Nanobody variants against L-rhamnose mutarotase

The target is L-rhamnose mutarotase: MRVALHTKVRADRVAEYEAAHREVPAELTAAIRAAGASSWTIWRSGTDLFHVLECEDYARLLAELEQLPVNVAWQARMAESLDVVHDYSGAGADAGLPLVWELP

The starting nanobody, numbered sequentially along its chain, is: ELQLVESGGGLVQAGGSLTVSCAASGFTVSDAIMGWSRQAPGKERELVAAINPSGNTAYADTVKGRFTISRDNAKNTLYLQMNSLKPEDTAMYYCAAYPPERRGGLYYAYVYWGQGTQVTVSG

A model of the two together, with the target as the first chain:
């Protein structure tokens, strides 16, 4: 399934956010793949961040990541740079962007 | 209205133990990611430990096996138990709260810091 997210970075933290994503922990990327994600791309326009990810089951992906220490540390670190976040709790699966149209 | 007040810092000998506390008001500690960060003179602040609402924890590699983060929801208080202290652990220790708020269909992040408590480890 494909999921789209909209988050925002703080205007004075763009450089820190981008620097952090150049050095995402290998344990975290391995865990994201193990939880059923095949891709995850983040695009930035000013302070707006747009995510597109492909996964088997988004609710399961979120539940598995929530329990992992590397993700707990990552989410705390991201909260210092982000202005608007995604809810990674069990209710967060409905916080994704609605699909408007897809080329058949 | 949201406040974080650290206490329990002090001078301790290398190899000793110390517990620091963070009393929270204005929100419930179990509803947010909570953390301890530290800053030594001339260095950047670093995350030491974190705990999420479900109780899952994370530690910096430099403190794994020596430090334990916990919370007491009845007292609305966050703790850091520090064992086997080293001179390198000398720093100002800050409590942090990351209570996201949903407004207008968006999930806003906030970061609140306490004033810090000094931990000094003499060798």
């Amino acid at each position: 399934m494909r999921v789209a997210l909209h988050t925002k970075v703080r205007a004075d933290r763009v450089a820190e956010y981008e620097a952090a994503h150049r050095e995402v922990p290998a344990e975290l990327t391995a865990a994201i793949r193990a939880a059923g994600a095949s891709s995850w791309t983040i695009w930035r326009s000013g302070t707006d961040l747009f995510h597109v990810l492909e996964c088997e089951d988004y609710a399961r992906l979120l539940a598995e990541l929530e329990q992992l220490p590397v993700n707990v540390a990552w989410q705390a670190r991201m909260a210092e740079s982000l202005d608007v976040v995604h809810d990674y709790s069990g209710a967060g699966a409905d916080a994704g962007l609605p699909l408007v149209w897809e080329l058949p | 209205e949201l406040q974080l007040v650290e206490s329990g810092g002090g001078l301790v000998q290398a190899g000793g133990s110390l517990t620091v506390s963070c009393a929270a008001s204005g929100f419930t500690v179990s509803d947010a990611i909570m953390g301890w960060s530290r800053q030594a003179p001339g260095k950047e602040r670093e995350l030491v430990a974190a705990i999420n609402p479900s109780g899952n924890t994370a530690y910096a590699d430099t403190v794994k096996g020596r430090f334990t983060i916990s919370r007491d929801n009845a007292k609305n208080t966050l703790y850091l138990q520090m064992n086997s202290l080293k001179p390198e652990d000398t720093a100002m220790y800050y409590c942090a709260a990351y209570p996201p708020e949903r407004r207008g269909g968006l999930y806003y992040a906030y970061v609140y810091w306490g004033q810090g408590t000094q931990v000094t480890v003499s060798g």

Every structure here is predicted, and every effect comes from a computed assessment of the interface rather than a measurement.

What happens when the binder takes N to P at position 52 and A to G at position 109? It is predicted to bind far more weakly. In the starting design, N52 in CDR2 hydrogen-bonds to the backbone of target E66, while the backbone of A109 in CDR3 bonds to target R10 and D83. The variant cannot be placed reliably. Proline lacks asparagine's amide and glycine may loosen the loop, so either could be responsible.

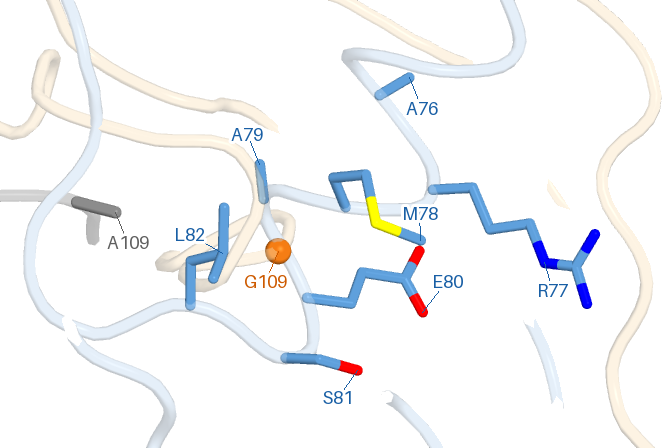
A to G at position 109, overlaid on the earlier pose near target A79, E80 and L82, with the old side chain gray, the new orange and the target blue. Dashes in these pictures mark polar contacts in a single prediction; some don't hold up in repeat predictions, and the text doesn't count them.

What about Y to W at position 108? This variant scores below the start. The binder's Y108 rests against target V84, and the larger tryptophan may fit poorly there, though its position is too uncertain to tell.

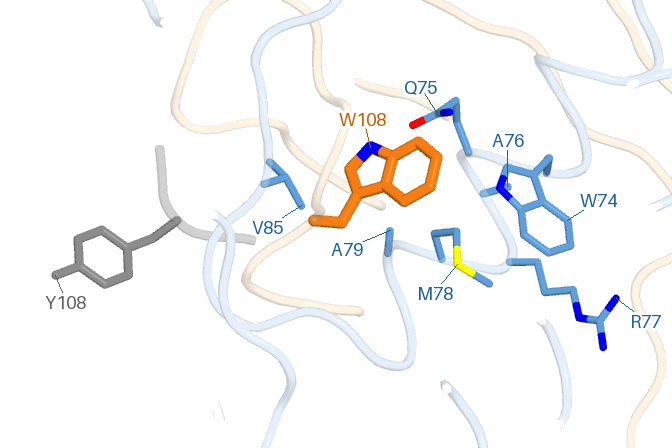
Y to W at position 108, overlaid on the earlier pose, with target W74 through A79 and V85.

How do Y to R at position 98 and V to Y at position 111 fare? The result is expected to be a weaker binder. Both original residues touch target E80, and Y98 also hydrogen-bonds to it and meets target A79. Arginine might seem a natural partner for glutamate, but no dependable arrangement emerges to support that pairing.

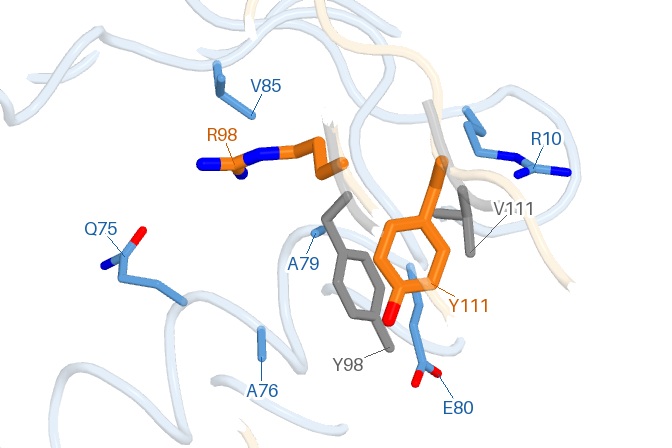
Y to R at position 98 and V to Y at position 111, near target R10, A79 and E80.

And A to R at position 109 with V to P at position 111? Predicted binding is weaker, and the new contacts are unclear. The binder's A109 pairs backbone to backbone with target D83, a close approach that a long arginine or a nearby proline could disturb.

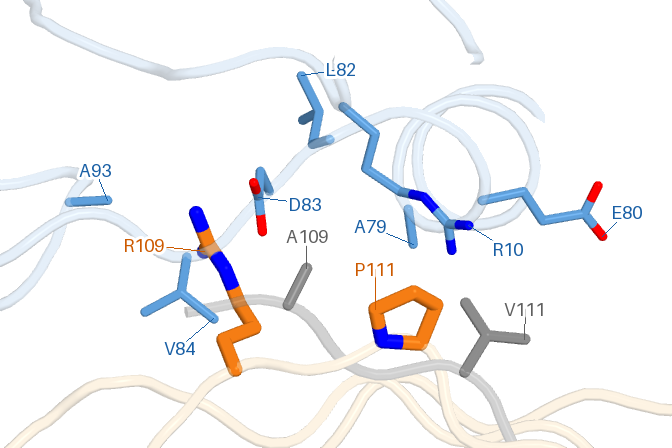
A to R at position 109 and V to P at position 111, near target R10, E80 and D83.

What does I to K at position 33 do? It scores below the start, with no trustworthy pose. I33 in CDR1 lies against target Q75 and A76, uncharged neighbors that probably offer little to compensate for partly burying a lysine.

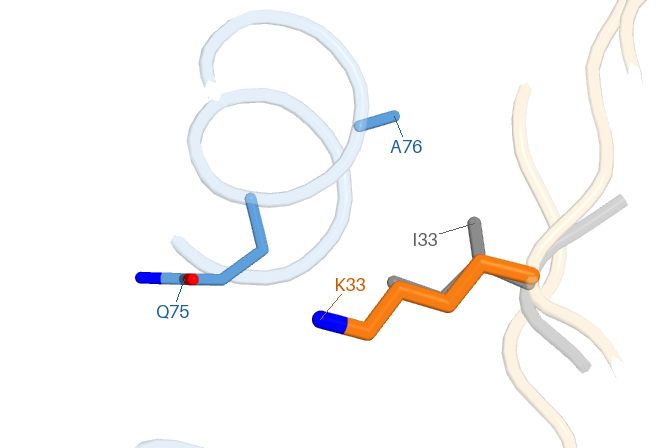
I to K at position 33, beside target Q75 and A76.

What follows from N to R at position 52 and Y to D at position 98? The pair is predicted to bind more weakly. It removes side chains that hydrogen-bond to target E66 and E80. The aspartate might also repel E80, although the model cannot say where it settles.

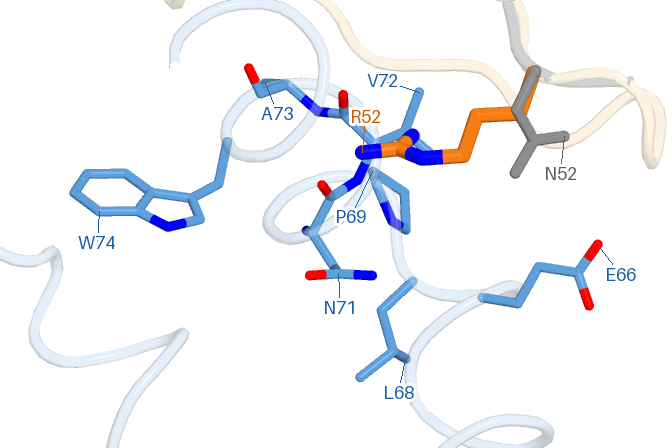
N to R at position 52, overlaid on the earlier pose near target E66, P69 and V72.

How about N to L at position 52 alone? This is expected to be a much weaker binder, and its placement is uncertain. Leucine is close to asparagine in size and could plausibly still touch target V72, but its side chain cannot bond to the target's E66 backbone. That suggests the polar amide matters.

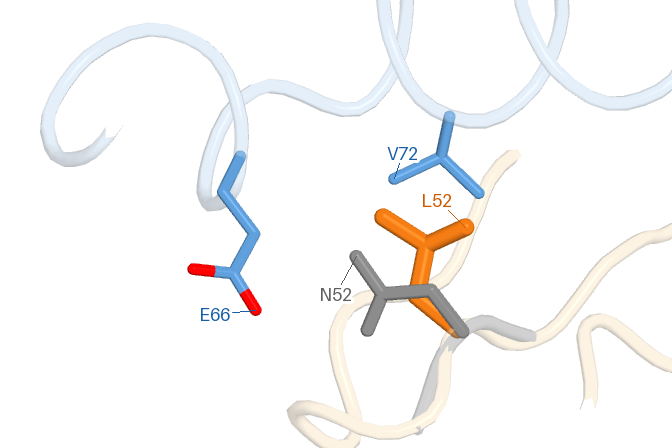
N to L at position 52, overlaid on the earlier pose beside target E66 and V72.

What if a round combines N to P at position 56 and R to K at position 102? It scores far below the start. The binder's N56 bonds to the backbone of target E66, and R102 forms a salt bridge with target D87. Proline could distort CDR2, while lysine keeps the charge but has less reach. Neither explanation can be checked without a reliable structure.

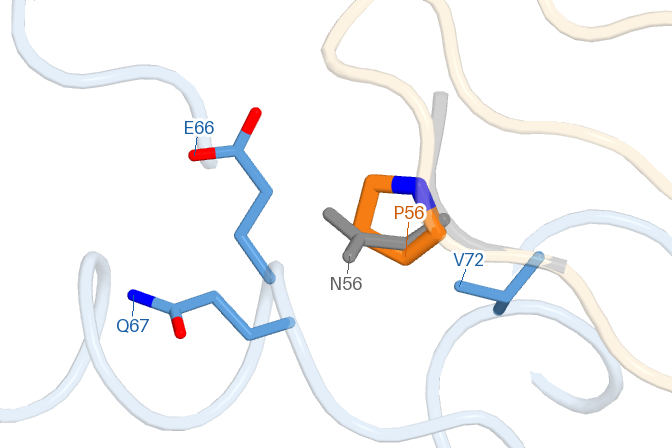
N to P at position 56, overlaid on the earlier pose near target E66, Q67 and V72.

Where do Y to W at position 98 and Y to D at position 107 lead? The variant is predicted to bind more weakly, with no clear docking position. Tryptophan lacks the hydroxyl that Y98 can offer target E80. The binder's Y107 lies on target V85 and D87, where aspartate would give up a ring and could meet a like charge.

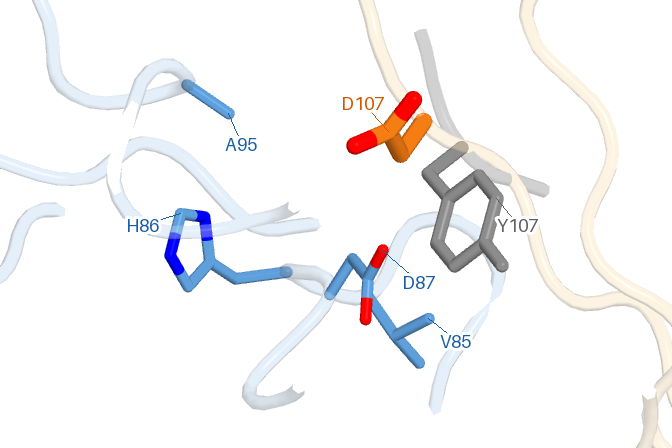
Y to D at position 107, near target V85, H86 and D87.

What comes of I to V at position 33 and L to D at position 106? A far weaker binder is expected. Valine shortens the side chain facing target Q75 and A76, and aspartate replaces a greasy contact with target V84 by a charge. Both could cost packing, but the new geometry is unresolved. The start remains the best design so far.

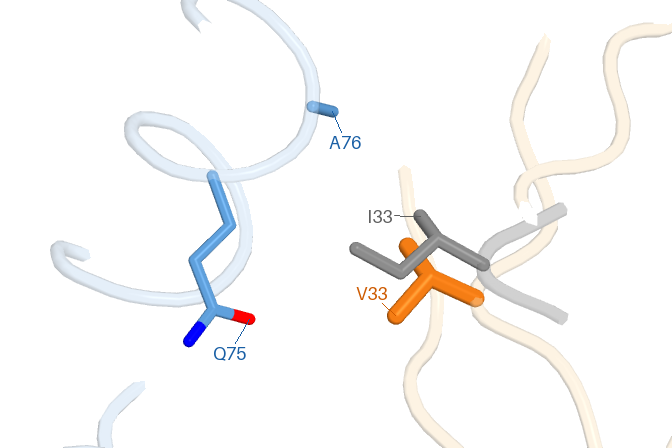
I to V at position 33, beside target Q75 and A76.

How does Y to R at position 107 compare? It scores about level with the start and is not kept. Arginine preserves the backbone hydrogen bond to target V85 and the packing against V85 and D87. It also adds a salt bridge to D87, which may merely offset the loss of the ring.

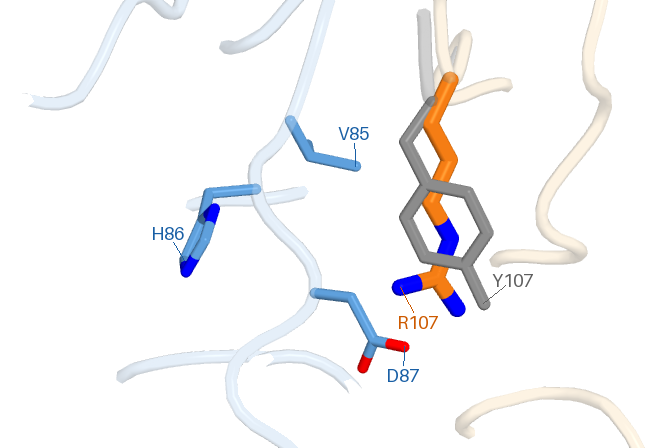
Y to R at position 107, with target V85, H86 and D87.

What about P to I at position 99 and V to D at position 111? This variant is predicted to bind far more tightly and becomes the best design so far. Where V111 simply touches target E80, D111 forms a salt bridge with target R10. Binder position 99 has no consistent target contact before or after, but replacing proline could relax CDR3. The charge pair is an appealing explanation, though this round cannot separate the two mutations.

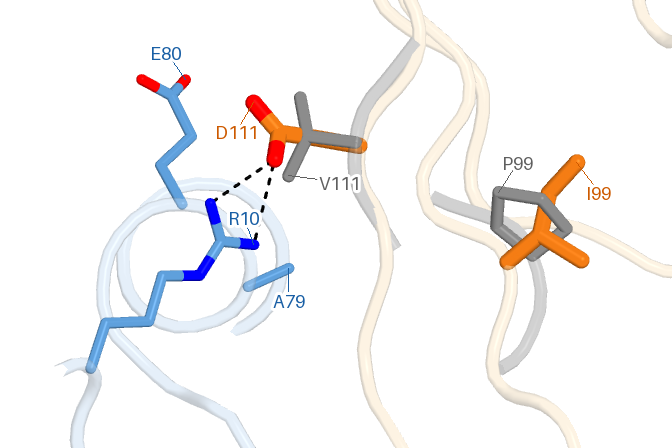
V to D at position 111 and P to I at position 99, with target R10, A79 and E80.

With those two carried forward, what does Y to F at position 107 do? It scores below the best design so far. The binder shifts, and F107 leaves target V85 and D87 for L5, T7, W40 and H51, with a backbone hydrogen bond to D94. Binder L47, N52 and S54 lose their respective contacts with target A73, V72 and E66. Binder S37 gains a bond to target E80, and binder E44 pairs with target R13 but nears the like-charged E16. The contacts do not explain why losing one hydroxyl moves so much.

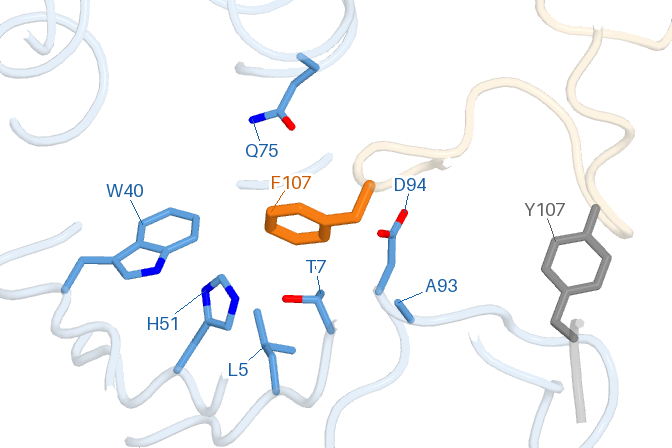
Y to F at position 107, with the old binder overlaid on the new pose near target L5, T7, W40 and H51.

And Y to V at position 107 with D to Y at position 111? The combination is expected to be a weaker binder and is set aside. V107 retains the contacts with target V85 and D87, and binder L47 picks up target A76. Y111 touches and hydrogen-bonds to target E80, but the salt bridge to target R10 is gone. That trade may be the cost, though the smaller valine could contribute.

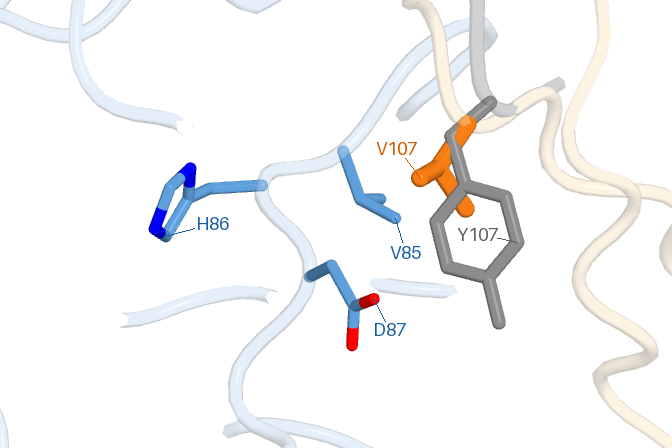
Y to V at position 107, near target V85, H86 and D87.

What is the effect of N to I at position 56? The design is predicted to bind more tightly, so the mutation stays. Asparagine bonds to the target's E66 backbone and touches Q67, whereas isoleucine nestles against target Q67, L68, P69 and V72. Covering this largely nonpolar patch seems to be worth more than the hydrogen bond.

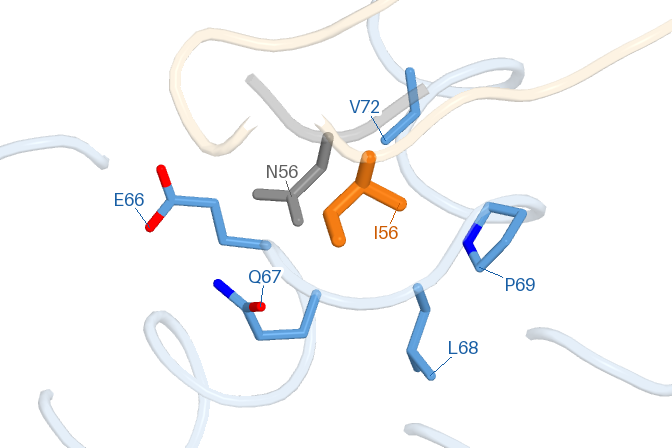
N to I at position 56, with target E66 through P69 and V72.

How does that design respond to P to K at position 100 and Y to R at position 110? It scores above the best design so far, and both mutations are kept. P100 only grazes target V85, while K100 lies against it. Y110 has no lasting partner on the target, while R110 forms a salt bridge with D83. The added packing, the charge pair or both may account for the gain.

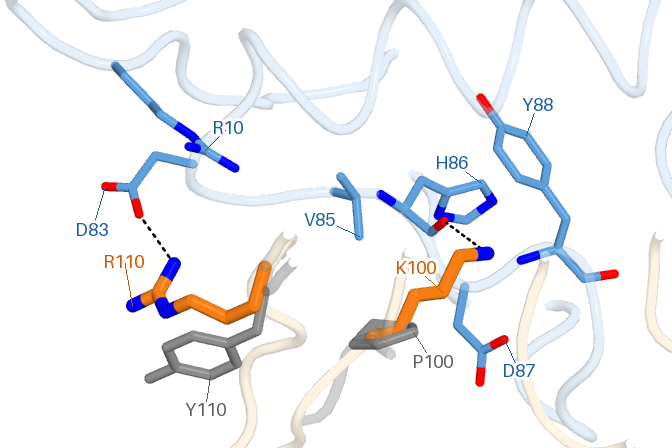
P to K at position 100 and Y to R at position 110, near target D83, V85 and D87.

The best design overall carries I56, I99, K100, R110 and D111: ELQLVESGGGLVQAGGSLTVSCAASGFTVSDAIMGWSRQAPGKERELVAAINPSGITAYADTVKGRFTISRDNAKNTLYLQMNSLKPEDTAMYYCAAYIKERRGGLYYARDYWGQGTQVTVSG

It is expected to be a far stronger binder than the start, and its interface is modelled with confidence. Framework R45 now forms a salt bridge with target E80, while binder R102 and L106 are no longer among the contacts. Binder D111 keeps its bridge to target R10 despite sitting near the negative E80.

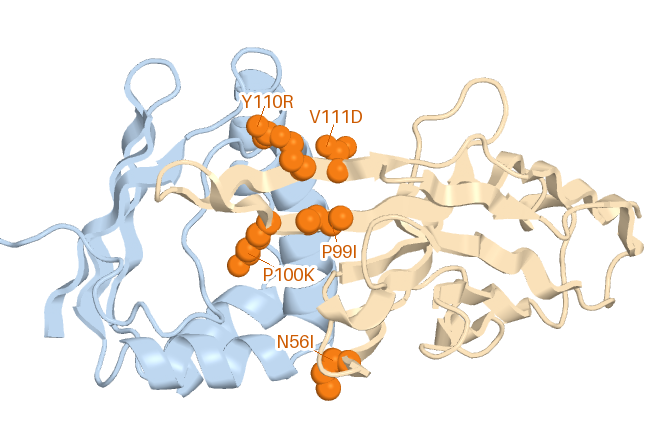
The whole final complex, with the target pale blue, the binder pale orange and side chains that differ from the start as orange spheres.

So what does this target want? Along its surface from E66 to A76, the predictions favor a binder with polar N52 and S54 bonding to E66, surrounded by nonpolar I33, L47, I56 and A58. Target E80 is met by binder Y98, R45 and W113. Along the target's loop, they favor backbone pairing from binder positions 107 and 109 to V85 and D83, with tyrosine at 108 and at 107, where arginine is also tolerated in the starting design. They also favor an acid at 111 for target R10 and a base at 110 for target D83, each tested only alongside a proline replacement, I99 or K100.

The predictions argue against leucine at binder position 52, lysine at 33, phenylalanine at 107 and tryptophan at 108. New prolines at 52, 56 or 111 and aspartates at 98, 106 or 107 also look unfavorable, though each appears only with another mutation. Above all, the preferred chemistry is local: trading asparagine for a greasy side chain improves predicted binding at position 56 and sharply weakens it at 52.